Student: The target is the 4'-phosphopantetheinyl transferase of Denitrobacterium detoxificans: MFQRALVDVSAHRKRKVLLYRFASDQRLSLLAGMLLDDLLHERGLRERDMSYVVGVHGKPSFSDMPNVHFSLAHGGRMALAALADAPVGVDVECLDSFPYDLADPYVWTEMESVGKALGCGIADYLDRDVYVRPPDFEIRHIRIDDNHLACIAQRVQ

The starting minibinder is: MTLRVSDDIVLRIVERRSRRRRTRDGDEHVATLRAVTADGEEVSARYVRHVAPDGRSVRILWFQRDRGGDLARTAAILRAFLRAL

Here is the predicted structure of the unmutated complex.
């Protein structure tokens, strides 16, 4: 069944799933891809049919549909997908296992989400030691339940 | 009320709701489905669509289960949730 589920997704998605070391992460990554497929289906599209291009900074996008923006995340036992009309990033963290001594989970999830939307890594902010929210983003934090915090960052124009 | 995934997989729905509202920040549609397996595992999904006043939109979909496990079973449950949501 796992191998058959991999046949139903794009080659890009298969590669992303199989890079995870642990089967639980592979399952969540694949589930996030299935969520993306469902969101795409509302537009008459299927994830397995999408063509991906990877930008200079490593950000994947749909080569045939550059105005269709997406972001995927997983954490704890949760998978998350977003589809948007503008650059978007999402992140989710399990609060029970979060390293509070290293970061504030609200700041961390925001940094990750913004970085995903921009196509840059969190390393730019770590090298500077200070995160500053870009002025052209709308940021929303959502406590999904008692144990998961998500952030959605979308570029505004 | 129940959600039948297959002959062997039936879940008891514990929460199903859908809310649409219009605010200064735009139009929002939120749908939630939460259910429990026969052996007590909680499974949930949530959909959010937000359309800003300038027409910019985002759609977000979450899926969660309490236990890790068999991917085939999880995928079947997810598909049933997405149809019911």
């Amino acid at each position: 069944m796992f191998q058959r589920a991999l046949v139903d997704v794009s080659a890009h998605r298969k590669r992303k799933v199989l890079l995870y070391r642990f089967a639980s992460d592979q399952r969540l990554s694949l589930l996030a891809g299935m969520l993306l497929d469902d969101l795409l289906h509302e537009r008459g599209l299927r994830e397995r049919d999408m063509s991906y291009v990877v930008g200079v900074h490593g950000k994947p996008s749909f080569s045939d549909m550059p105005n269709v923006h997406f972001s995927l995340a997983h954490g704890g036992r949760m998978a998350l997908a977003a589809l948007a009309d503008a650059p978007v990033g999402v992140d989710v963290e399990c609060l029970d296992s979060f390293p509070y001594d290293l970061a504030d989970p609200y700041v961390w999830t925001e940094m990750e989400s913004v970085g995903k939307a921009l196509g840059c890594g969190i390393a730019d902010y770590l090298d500077r030691d200070v995160y500053v929210r870009p002025p052209d983003f709308e940021i929303r934090h959502i406590r999904i339940d008692d144990n998961h915090l998500a952030c959605i960052a979308q570029r505004v124009q | 009320m129940t959600l039948r995934v297959s002959d062997d997989i039936v879940l008891r729905i514990v929460e199903r709701r859908s809310r649409r509202r219009r605010t200064r920040d735009g139009d929002e549609h939120v749908a939630t489905l939460r259910a429990v397996t026969a052996d007590g595992e909680e499974v949930s999904a949530r959909y959010v669509r937000h359309v800003a006043p300038d027409g910019r939109s985002v759609r977000i979909l979450w899926f969660q289960r309490d236990r890790g496990g068999d991917l085939a079973r999880t995928a079947a449950i997810l598909r049933a949730f997405l149809r019911a949501l």

Tutor: Every structure and binding effect here is computed, not measured.

Student: What does F63D+L78D in the binder mean for target engagement?

Tutor: Probably no change. Strand residue F63 lay against target L31 and L35, and helix residue L78 against target M34 and L35. The pose shifts, and the aspartates pair with target R77 and R27 respectively, perhaps offsetting lost hydrophobic contact. The start remains the running best.

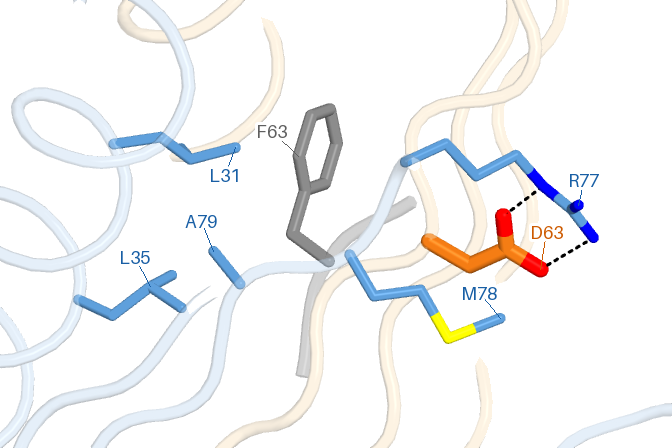
F63D near target L31, L35 and R77, with the old side chain gray, the new orange and target residues blue. Throughout, dashed lines are the polar contacts of just the one model drawn; the text goes by what most predictions agree on, which may be fewer bonds.

Student: Would the binder bind better or worse after L71M?

Tutor: Worse, the prediction says. This helix position keeps target F2, R27 and L30 and adds L31, so contacts don't explain it. Methionine may cost more to hold still.

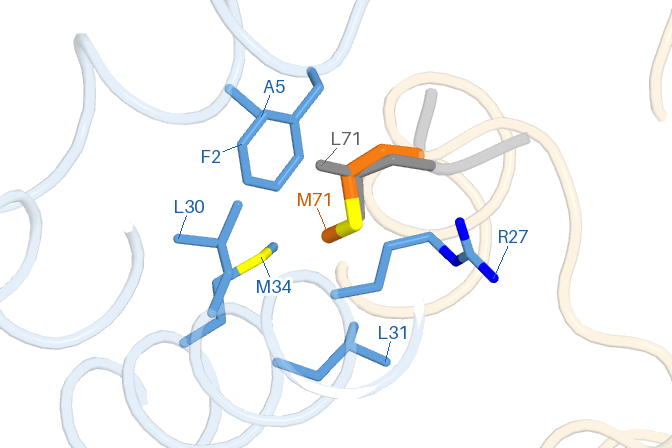
L71M with target F2, R27, L30 and L31.

Student: How should S57Y+R67W affect complex formation?

Tutor: It is predicted to be strongly disfavoured. Strand residue S57 hydrogen-bonded to target D85 and Q154; tyrosine loses those bonds and reaches target R43. Loop position 67 only grazes the target either way. I suspect the serine's loss, though it isn't isolated.

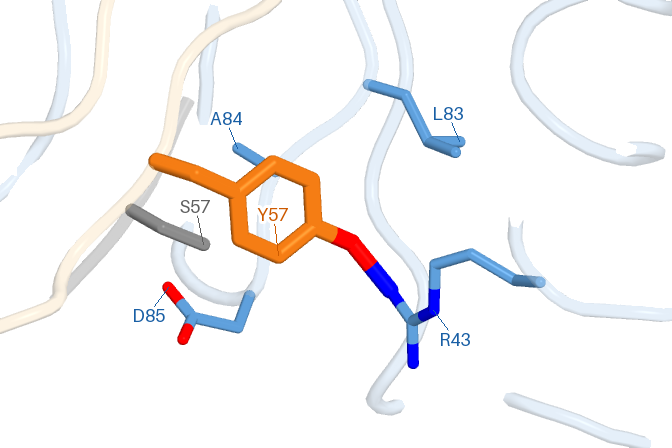
S57Y with target R43, L83, A84 and D85.

Student: Does R79Y improve binding?

Tutor: No, predicted binding is much worse. Helix residue R79 rested against target M34, while tyrosine finds no lasting contact. Arginine's long, flexible chain may reach where a rigid ring cannot.

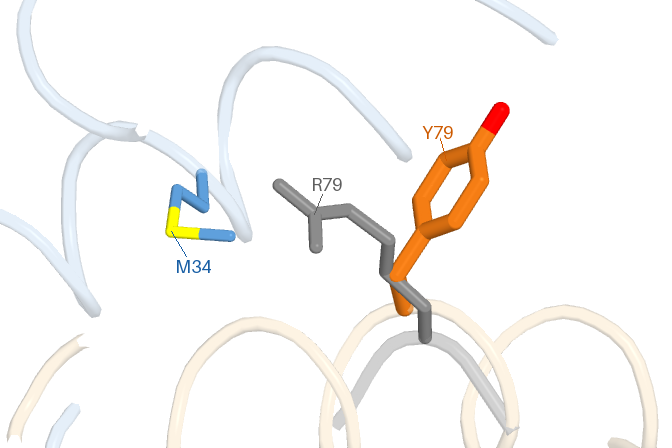
R79Y with target M34.

Student: Before I order T74S, does it hurt binding?

Tutor: No, it is predicted to help, and it joins the running best. Both helix residues touch target L31, so the contacts leave the gain unexplained. Shedding threonine's branch may suit the helix.

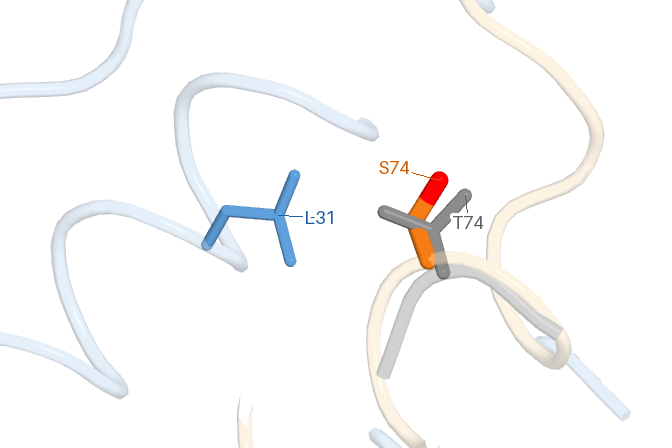
T74S with target L31.

Student: Predict the consequence of G68D for engagement.

Tutor: Probably weaker engagement. The loop glycine had no stable contact, whereas aspartate touches target S24 and forms a salt bridge with target R27. Losing glycine's backbone freedom may outweigh that.

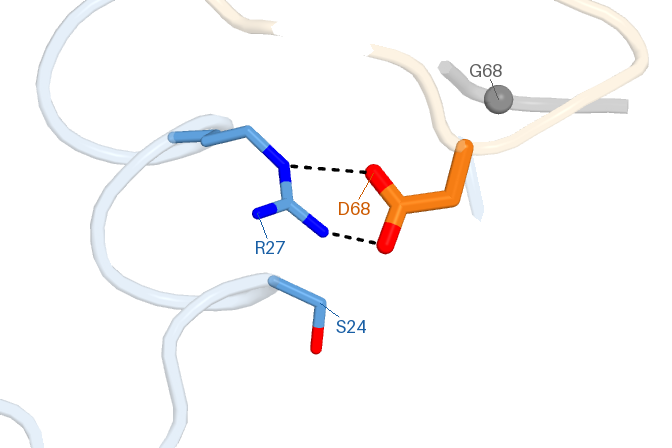
G68D with target S24 and R27.

Student: Better or worse binding after Y47E+G55Y?

Tutor: Far worse, apparently, in the prediction. Strand residue Y47 covered target L39; glutamate gives that up and puts negative charge near target E42. Position 55 skims target D85 before and after. Repulsion is plausible, but replacing glycine could also matter.

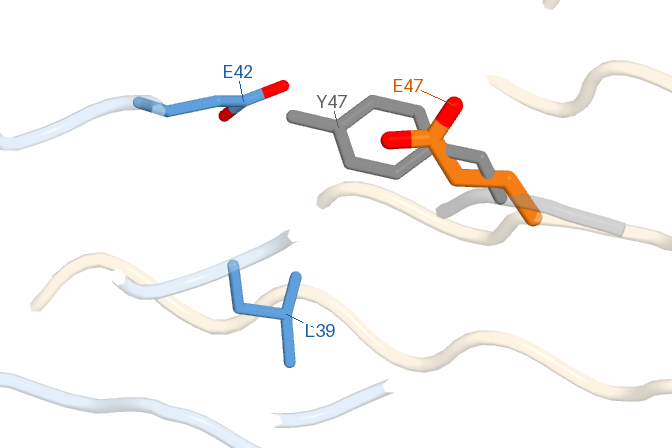
Y47E with target L39 and E42.

Student: Predict the outcome of R59T+Q64W for complex formation.

Tutor: It is predicted to be disfavoured. On the strand, R59 had a salt bridge with target E42 and a backbone bond with target L83; threonine bonds to target Q154 instead. Q64 bonded to target D145, but tryptophan meets target L31, L35 and A79, the partners of binder F63. The strand may have slipped.

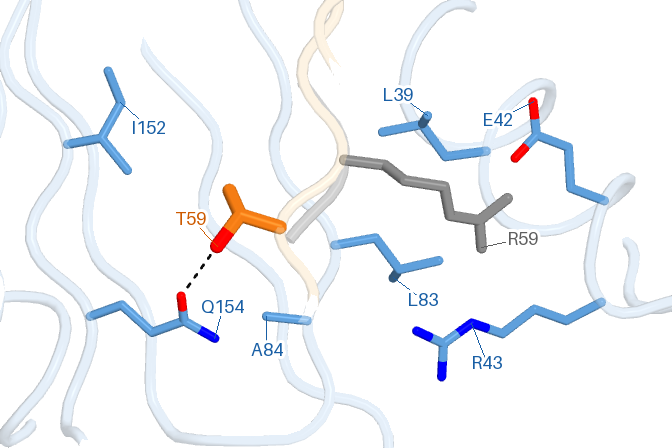
R59T with target E42, L83 and Q154.

Student: Is R56N an improvement?

Tutor: No, it makes predicted binding much worse. Strand residue R56 formed a salt bridge with target E138, bonded to Q154 and lay along A86 and V156. Asparagine merely touches target D85, suggesting that length and charge matter here.

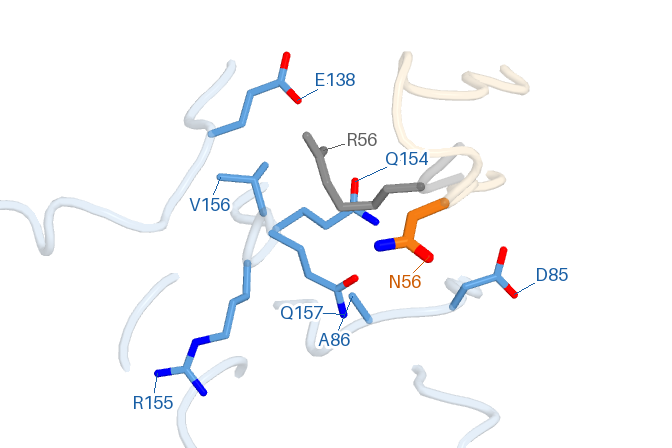
R56N with target D85, E138, Q154 and V156.

Student: Would ordering G69Y+L82P cost me binding?

Tutor: Yes, predicted binding suffers. Loop residue Y69 keeps glycine's backbone bond to target R27 and adds target S24, L28 and G76. Position 82 still touches target D38, but binder L71 and S74 lose target L31, and binder R79 loses target M34. Proline may disturb the helix, though neither mutation is isolated.

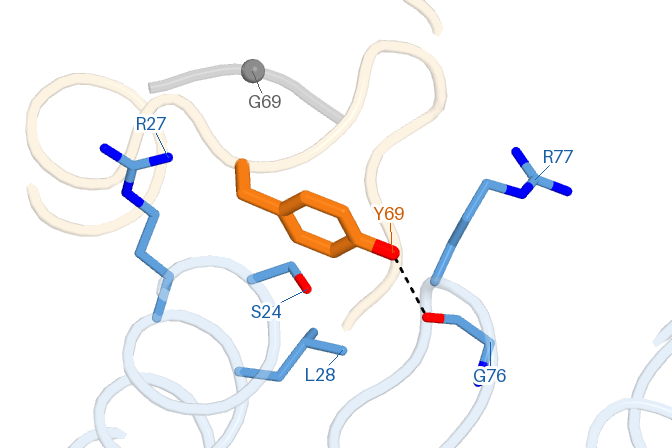
G69Y with target S24, R27, L28 and G76.

Student: What happens to engagement with R59Q+Q64K?

Tutor: It probably strengthens, and both mutations enter the running best. R59 paired with target E42 but sat near positive R43; glutamine hydrogen-bonds to both. K64 turns a hydrogen bond with target D145 into a salt bridge. Either could contribute.

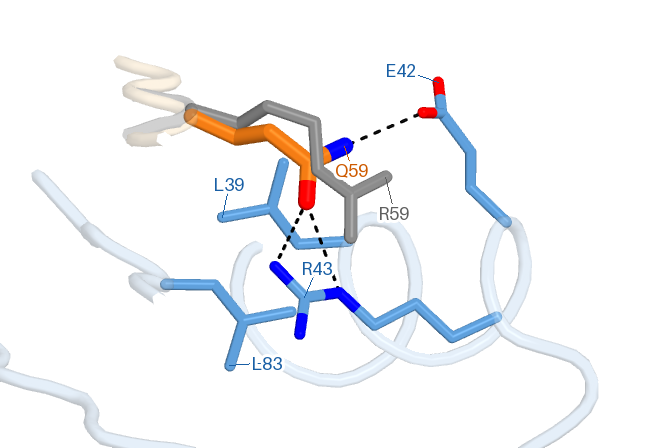
R59Q with target L39, E42, R43 and L83.

Student: Would binding be better or worse after A72L+S74P?

Tutor: Much worse, by prediction. Position 72 moves from target M1 to F2 and L30, while P74 loses target L31. Binder R79 gains salt bridges with target D37 and D38, but binder G69 loses its bond to target R27. Proline or the bulkier leucine may displace the helix.

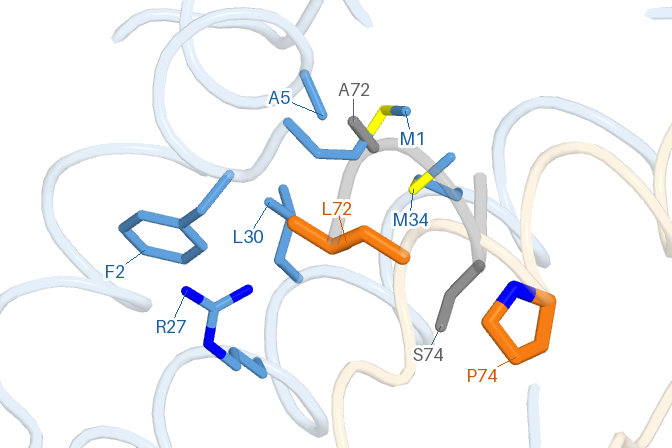
A72L+S74P near target M1, F2 and L30, with the old binder laid onto the new pose.

Student: How does complex formation respond to D70N?

Tutor: It is predicted to be unaffected. Both loop residues only brush target R27, so the charge seems dispensable. The running best keeps D70.

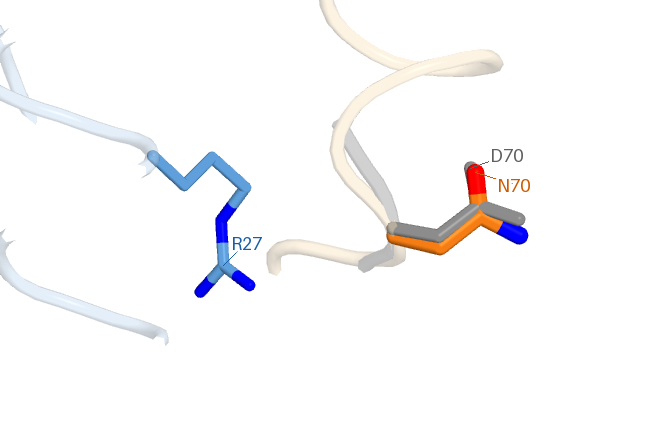
D70N with target R27.

Student: Does Q59S improve binding?

Tutor: No, it is predicted to be roughly neutral, so Q59 stays. Serine loses target L39, E42 and R43 but keeps the backbone bond with L83. Glutamine's side-chain contacts therefore seem to add little.

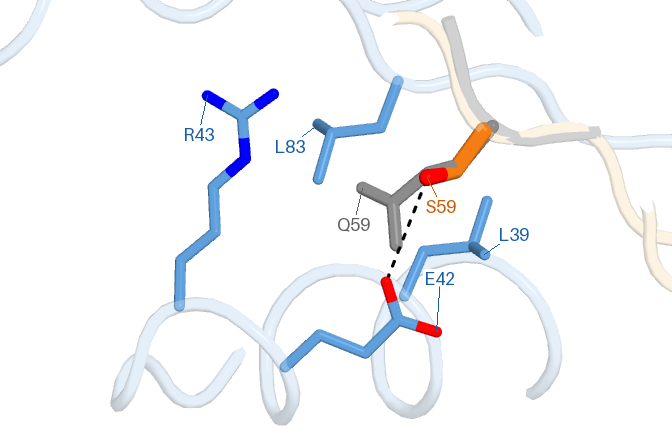
Q59S with target L39, E42, R43 and L83.

Student: Before E28S goes on the order sheet, does it hurt?

Tutor: No, it is essentially neutral in the prediction, and isn't kept. Strand residue E28 hardly reached target R140 and serine makes no steady contact, so little seems at stake.

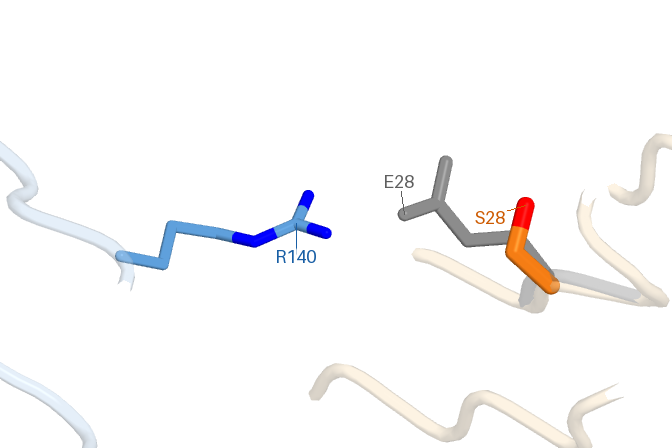
E28S with target R140.

Student: Predict the consequence of K64H for engagement.

Tutor: Probably weaker engagement. Histidine still touches target R77 and M78, but the salt bridge with D145 becomes a hydrogen bond. As histidine is mostly uncharged, this suggests lysine's charge matters.

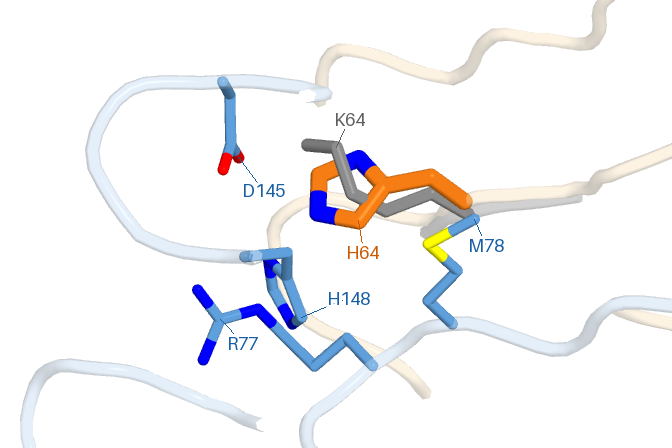
K64H with target R77, M78 and D145.

Student: Better or worse after Q59P+L61A?

Tutor: Far worse, the prediction indicates. Proline loses the bonds to target E42 and R43, and alanine, further along the strand, keeps target L35 but loses D38 and L39. Binder S57 also loses its bonds to target D85. Since serine is tolerated at 59, I suspect strand distortion or the missing leucine bulk.

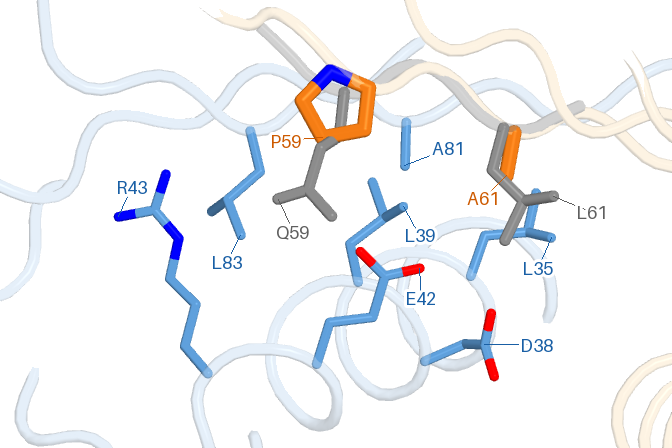
Q59P+L61A with target L35, D38, L39, E42 and R43.

Student: Predict the outcome of Q59D+W62Q for complex formation.

Tutor: It is predicted to stay about the same, so neither is kept. Aspartate trades glutamine's side-chain contacts for a salt bridge with target R43. Strand residue W62 covered target M78, L80 and I144; glutamine retains only L80. The effects may cancel, or both be small.

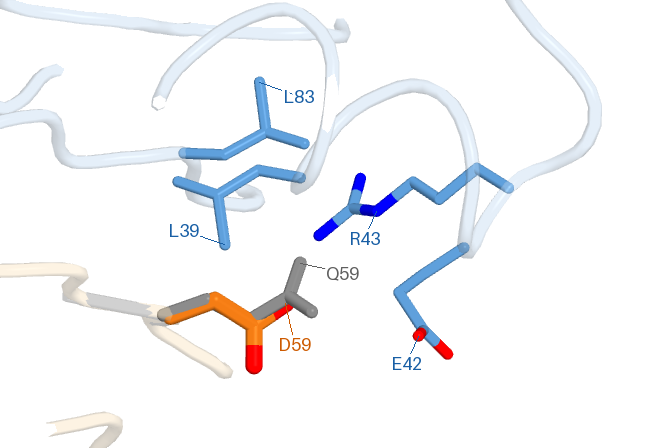
Q59D with target L39, E42, R43 and L83.

Student: Which design is best overall?

Tutor: The one carrying R59Q+Q64K+T74S, predicted to bind far better than the start, with a confidently modelled interface: MTLRVSDDIVLRIVERRSRRRRTRDGDEHVATLRAVTADGEEVSARYVRHVAPDGRSVQILWFKRDRGGDLARSAAILRAFLRAL

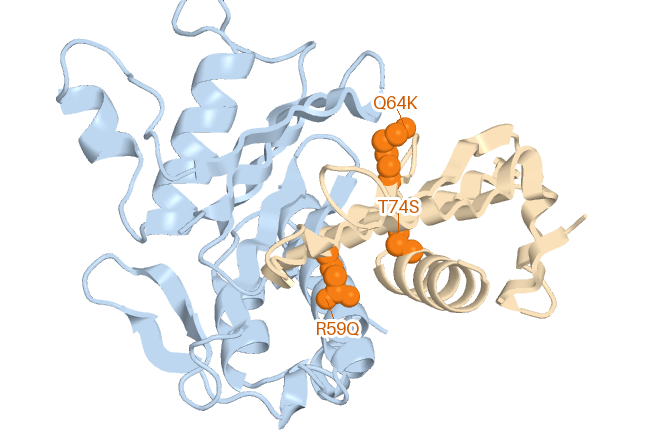
The final complex, target pale blue and binder pale orange, with side chains that differ from the start as orange spheres.

Student: What does this target want from a binder?

Tutor: The predictions favor a strand pairing backbone to backbone with target R77, A79, A81, L83 and D85, and a helix lying across target L31, M34 and L35. On the strand, they favor positive side chains at 56 and 64, facing target E138 and D145. They probably also favor a small polar residue at 57 and leucine at 61, though neither is tested alone, and the same goes for Y47 over target L39. Position 59 accepts glutamine or serine. In the helix, they favor leucine at 71, serine at 74 and arginine at 79.

They argue against replacing G68 with aspartate and, less certainly, against proline in the strand or helix, bulk at 57 or 64, and negative charge at 47. Extra contacts alone, even salt bridges, do not reliably improve predicted binding.